# Shaping a minibinder against the RNA-binding domain of uS4A

Let us begin with the surface that the binder covered: a largely hydrophobic patch formed by helices and an adjoining strand, bordered by polar and charged loops. It belongs to the S4 RNA-binding domain of small ribosomal subunit protein uS4A from Bdellovibrio bacteriovorus.

The target sequence: TRLDNVVYTLGYANSRREARQLVKHNHFLLNGKRANIPSILVNKGDVIQVAESSREMAKIQSAIQAV

The starting minibinder, 90 residues long: GFPHALRINGRKAPIRRARLSDGTYAYQVNALFRDENGRLVPFPPILISDSDDAELEAERILAETRRLLAGYKNVIIEIVPDDAPDEANQ

Computed backbone of the complex, before any changes:
Amino acid sequence: TRLDNVVYTLGYANSRREARQLVKHNHFLLNGKRANIPSILVNKGDVIQVAESSREMAKIQSAIQAV
Amino acid sequence: GFPHALRINGRKAPIRRARLSDGTYAYQVNALFRDENGRLVPFPPILISDSDDAELEAERILAETRRLLAGYKNVIIEIVPDDAPDEANQ
Repeated sequence: TRLDNVVYTLGYANSRREARQLVKHNHFLLNGKRANIPSILVNKGDVIQVAESSREMAKIQSAIQAV
Repeated sequence: GFPHALRINGRKAPIRRARLSDGTYAYQVNALFRDENGRLVPFPPILISDSDDAELEAERILAETRRLLAGYKNVIIEIVPDDAPDEANQ
């Protein structure tokens, strides 16, 4: 699946367009490296993280705290 | 919901499983961990897997979280049932 789809599916964004923008703006890491291409395919065994500079964004914190 | 959580220094961090459109799963720990300066550290990880084995995937998340926090002192992480209470909430 696409990285932006993961971001959208996990609730970091309320729309697919917003998810693409979050990825394009370097808010996520893929396997420890910044990944700003929304169409990157994510496979089993991959690890995604929120970039250190983005962790205090209200949207990111809200998505992490949602259950 | 997912039956396991992590407890990180006594604070429970539920594990979330989301099924992706291609049938694989994303596993996420719903936690905020702050260092001694109040800054959010680089977790929780989001793990992509084709497995729905809850015990196996909880162990994978534990291992990744320990790896991500290896540079911090005195961090104790354990797997607990999702309904376990926070022990550090005071």

All structures and binding outcomes here were predicted in silico, not measured. Each round started from the best design so far, and residues are the binder's unless I assign them to the target.

## The binder's sheet and its flanking loops

Round one scored p.Leu20Lys with p.Arg60Lys, and the predicted verdict was strongly detrimental. Leu20, on strand 3, had rested against target Thr1, Val6 and Thr9, while helical Arg60 had no lasting contact. The variant found no reliable binding position, perhaps because lysine brought charge to a partly nonpolar patch.

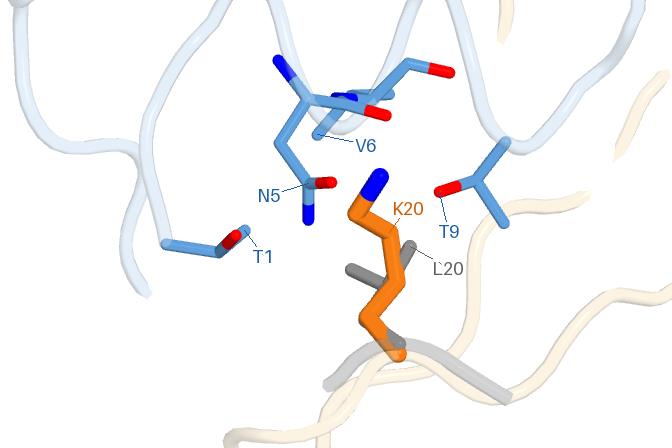
The p.Leu20Lys substitution laid onto the earlier pose, with the old side chain gray, the new one orange, and target Thr1, Asn5, Val6 and Thr9 blue. In every panel, a dashed line is a polar contact in that particular model; the discussion ignores those that don't recur across predictions.

In round two, with p.Arg39Lys, p.Ile48Val and p.Asp50Pro, computed affinity declined steeply. Arg39 and Asp50 had formed salt bridges with target Glu52 and Lys44, respectively. Ile48, on strand 7, had nestled against target Val42 and its neighbors while hydrogen bonding, backbone to backbone, with target Gly45 and Asp46. No convincing complex remained to show which change mattered.

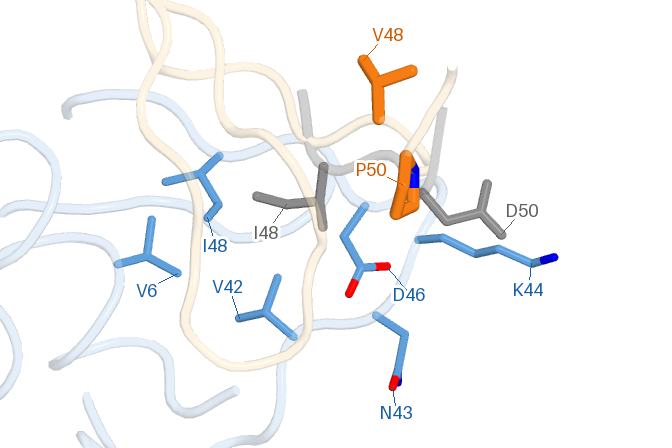
The p.Ile48Val and p.Asp50Pro substitutions on the earlier pose, near target Val42, Lys44 and Asp46.

Swapping in p.Arg16Ala, p.Arg19Ala and p.Asn30Ala in round three left predicted binding about equal. Strand 3's Arg16 and loop residue Asn30 lost hydrogen bonds to the backbones of target Leu10 and Gln65, while position 19 still only grazed target Thr9. Those bonds seemed dispensable, but the alanines were not kept.

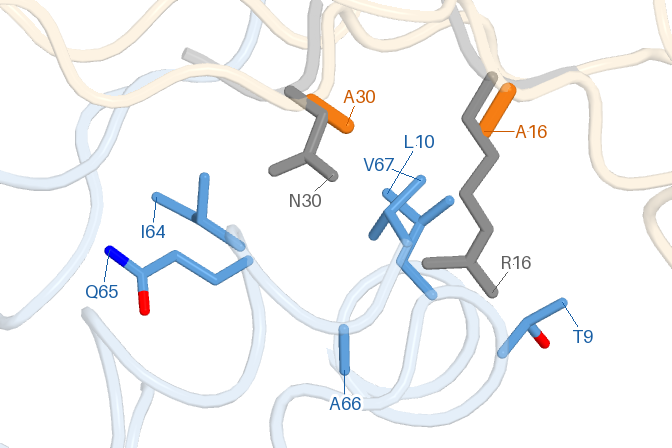
The p.Asn30Ala and p.Arg16Ala substitutions beside target Leu10, Gln65 and Val67.

Round four scored p.Ala31Ile with p.Leu40Tyr as inconsequential for predicted binding. On strand 6, tyrosine preserved leucine's packing against target Arg55 and Glu56 and added a backbone hydrogen bond with that arginine. Position 31 lost its faint touch on target Ile64. Neither substitution went forward.

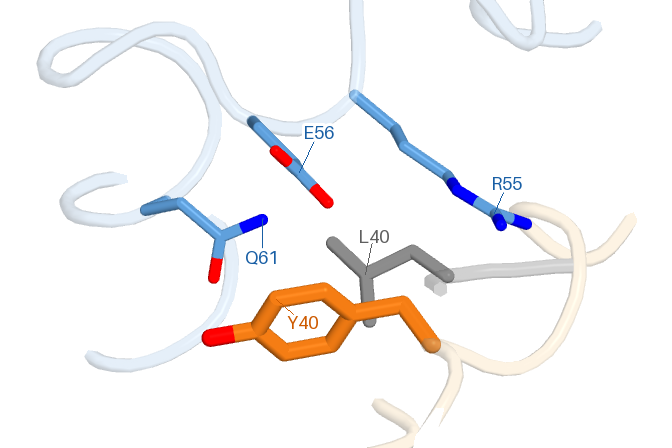
The p.Leu40Tyr substitution with target Arg55, Glu56 and Gln61.

## The strand pairing and its surroundings

With p.Arg16Asp and p.Ile48Phe in round five, in silico affinity fell far below the starting design's, and no trustworthy arrangement emerged. Phenylalanine may have been too bulky for isoleucine's niche beside target Val42, although the charge reversal near target Leu10 could also have hurt.

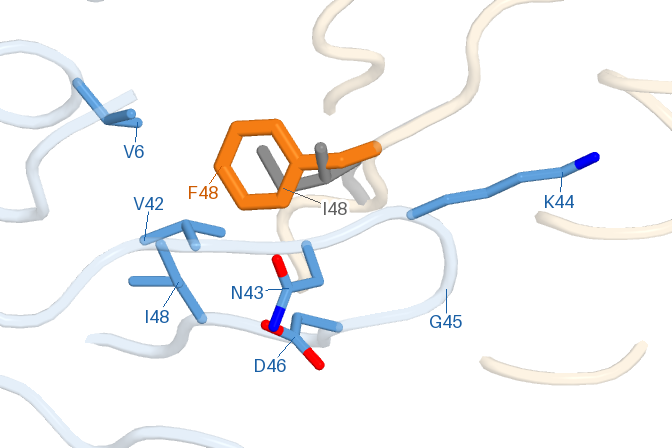
The p.Ile48Phe substitution among target Val6, Val42, Asp46 and Ile48.

Introducing p.Leu47Val, p.Ile48Thr and p.Glu64Asp in round six gave a much weaker predicted binder. Leu47 had packed against target Val47, which helical Glu64 only brushed. The complex became uncertain, plausibly because a shorter residue at 47 and a more polar one at 48 eroded packing along the paired strands.

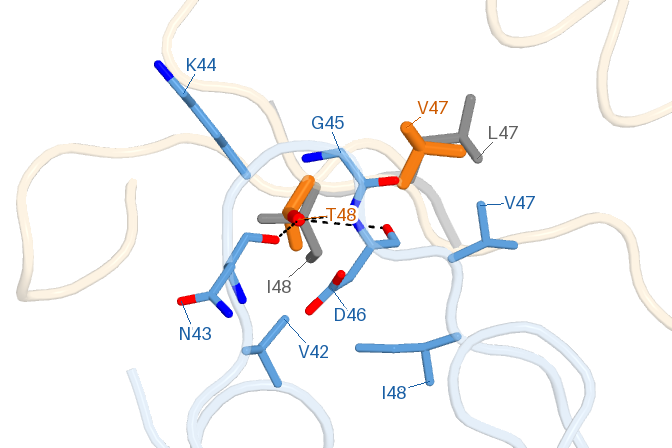
The p.Ile48Thr and p.Leu47Val substitutions facing target Val42, Val47 and Ile48.

Round seven paired p.Ala31Met with p.Ser49Asp, and the computed verdict was severely detrimental. Ala31, on strand 5, and Ser49, on strand 7, had merely skimmed target Ile64 and Lys44. Such light contacts did not explain why the variant lacked a dependable fit.

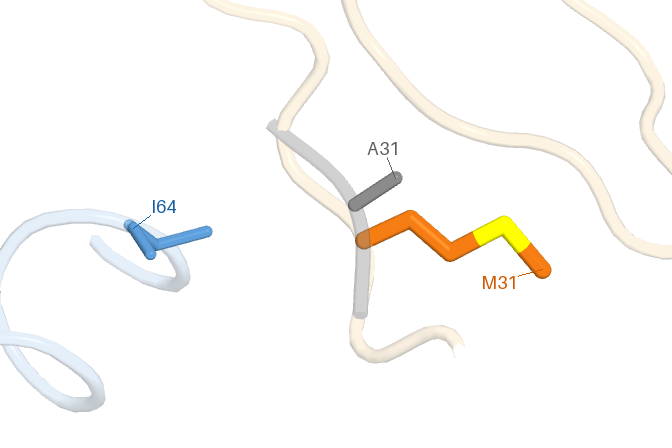
The p.Ala31Met substitution on the earlier pose, beside target Ile64.

In round eight, p.Ile46Glu and p.Glu64Gln sharply lowered modelled affinity. Ile46 had paired its backbone with target Ile48 and tucked its side chain against that residue and target Leu10 and Tyr12. Burying a carboxylate there probably explained the loss of a credible complex, though it was not tested alone.

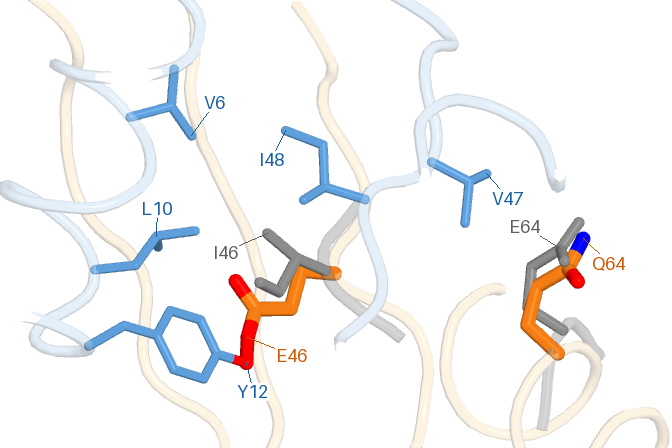
The p.Ile46Glu and p.Glu64Gln substitutions with target Leu10, Tyr12, Val47 and Ile48.

Swapping in p.Arg34Ala, p.Leu47Val and p.Ile48Val in round nine left a far weaker predicted binder, with no settled placement. Arg34, on strand 5, had hardly reached target Gln61. Both valines kept strand 7 hydrophobic but removed carbon, suggesting that side-chain size mattered there too.

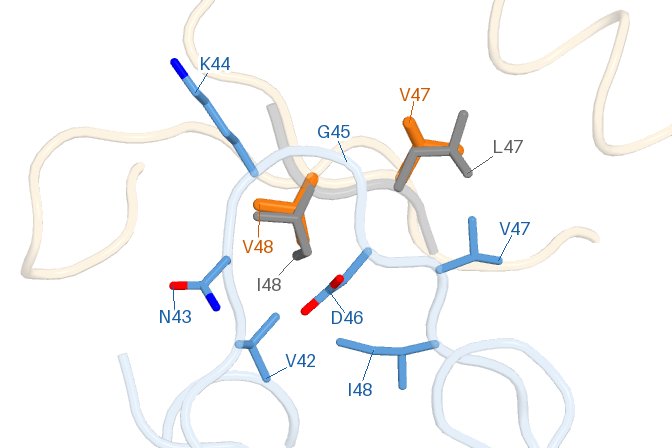
The p.Ile48Val and p.Leu47Val substitutions opposite target Val42, Val47 and Ile48.

## The target's helices and the adjoining strand

Round ten scored p.Asp22Tyr, p.Leu32Trp and p.Pro42Glu, and the prediction was heavily detrimental. Loop residue Asp22 had hydrogen bonded to the backbone of target Thr1, while Leu32 and Pro42, on strands 5 and 6, lay against target Ile64 and Arg55. Added bulk or lost proline rigidity might explain why no clear binding mode survived.

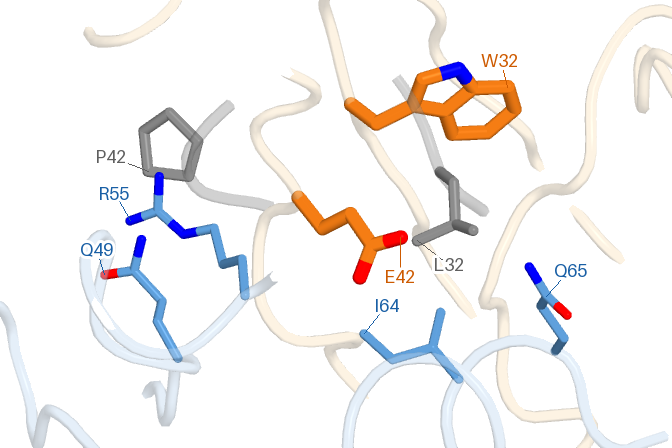
The p.Leu32Trp and p.Pro42Glu substitutions on the earlier pose, near target Arg55 and Ile64.

In round eleven, with p.Gln28Asn and p.Pro44Thr, in silico affinity improved over the starting design. On strand 4, the shorter Asn28 kept a hydrogen bond to target Tyr12 and added packing on target Leu10. Loop residue Pro44 had made no stable contact, whereas threonine, which can donate hydrogen bonds, bonded to the backbone of target Val50 and packed against it. Either change could have helped, and both entered the best design so far.

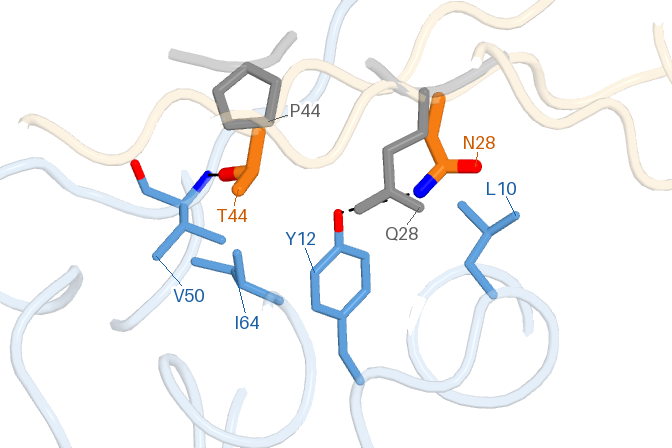
The p.Pro44Thr and p.Gln28Asn substitutions with target Leu10, Tyr12 and Val50.

Adding p.Thr44Glu, p.Ile46Leu and p.Ile48Asp in round twelve made the expected binding much weaker. These removed the threonine beside target Val50, reshaped one isoleucine and replaced the other with a charge near target Val42 and Asp46. The binder could not be placed reliably, and I suspect the aspartate most.

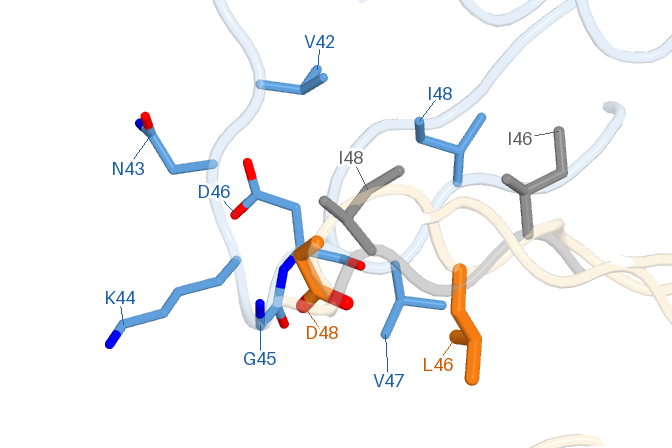
The p.Ile48Asp and p.Ile46Leu substitutions on the earlier pose, near target Val42, Asp46 and Ile48.

## The binder's third strand and its helix

Round thirteen scored p.Arg16Phe with p.Leu68Thr as detrimental to predicted binding. Phenylalanine kept arginine's contact with target Val67 but lost its bond to the backbone of target Leu10. On the helix, threonine traded leucine's packing against target Gln49 for a hydrogen bond. Since Arg16 had seemed dispensable earlier, that lost packing was a plausible cause.

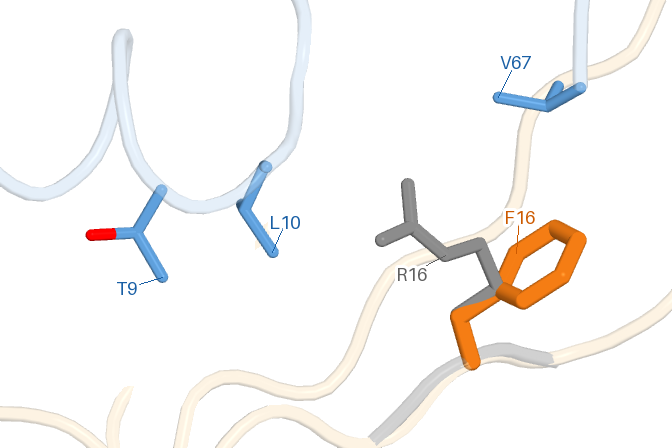
The p.Arg16Phe substitution beside target Thr9, Leu10 and Val67.

In round fourteen, with p.Leu20Tyr and p.Tyr72Lys, computed affinity was on par with the best design so far. Tyr20 retained leucine's contacts and added a hydrogen bond to target Thr9, while loop position 72 lost a glancing contact with target Glu52. Position 20 apparently had room for a ring, but neither change was retained.

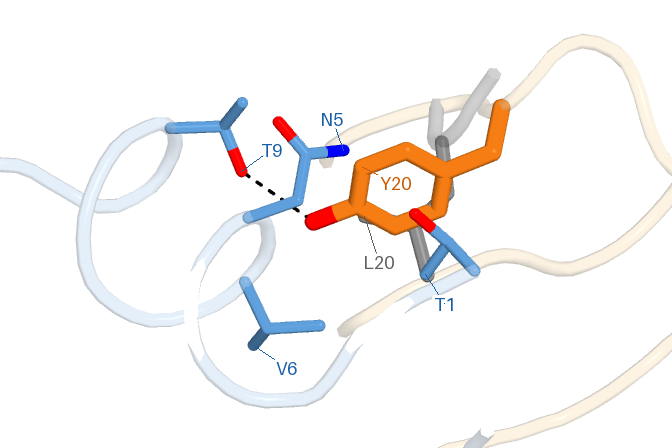
The p.Leu20Tyr substitution with target Thr1, Asn5, Val6 and Thr9.

Swapping in p.Ala18Val and p.Leu32Ala in round fifteen produced a stronger predicted binder. Ala18 had scarcely reached target Thr9 and Leu10, whereas the larger valine packed against that leucine. Position 32 had no persistent contact just before or after, so valine seemed the likelier contributor. Both were carried forward.

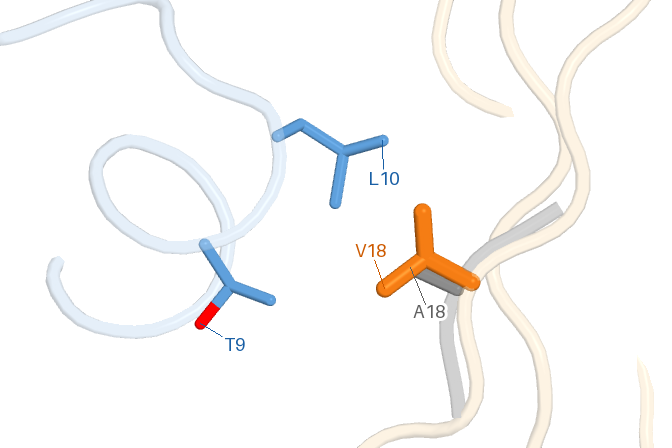
The p.Ala18Val substitution beside target Thr9 and Leu10.

Round sixteen scored p.Arg16Ile, p.Leu68Glu and p.Ile77Tyr, and the predicted verdict was strongly beneficial. Glu68, long and polar at its tip, kept leucine's packing against target Gln49 and added a hydrogen bond to it. Ile16 gave up arginine's contacts with target Leu10, and position 77, on strand 8, still made no regular contact. Elsewhere, Arg11 gained a bond to the backbone of target Ala66. All three substitutions were kept, and none could be credited alone.

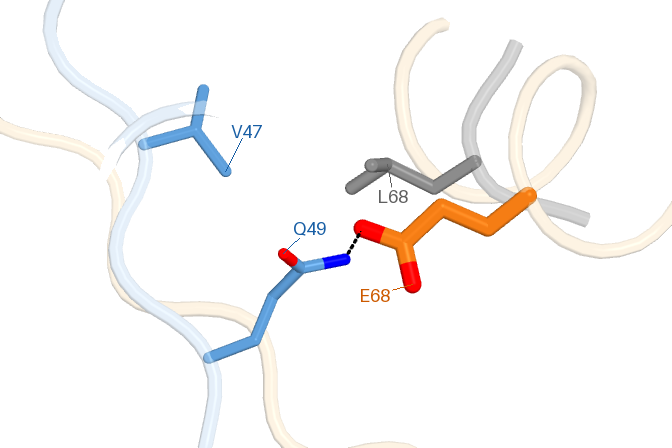
The p.Leu68Glu substitution with target Val47 and Gln49.

## The whole interface

That variant was the best overall, predicted to bind far better than the start. It carried p.Arg16Ile, p.Ala18Val, p.Gln28Asn, p.Leu32Ala, p.Pro44Thr, p.Leu68Glu and p.Ile77Tyr.

Its sequence: GFPHALRINGRKAPIIRVRLSDGTYAYNVNAAFRDENGRLVPFTPILISDSDDAELEAERILAETRRELAGYKNVIYEIVPDDAPDEANQ

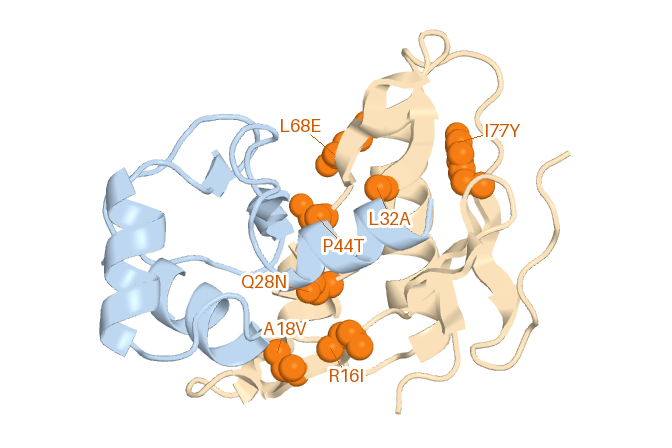
The final complex, with the target pale blue, the binder pale orange and side chains that differ from the start as orange spheres.

So what did this target want? The predictions favored a hydrophobic strand, Ile46, Leu47 and Ile48, paired with the target's own strand. They favored nonpolar Val18, Leu20 and Ala26 against the helix bearing target Leu10. Around that core, they favored hydrogen-bonding residues that also packed: Asn28 at target Tyr12, Thr44 at target Val50 and Glu68 at target Gln49. Arg39 and Asp50 supplied salt bridges to the target's loops.

The predictions argued against charge at 46 or 48, against shrinking 47 or 48, and against an aromatic ring at 48 or lysine at 20. Because substitutions always came in groups, these remain inferences, but every variant that replaced the binder's Ile48 was predicted to bind far worse.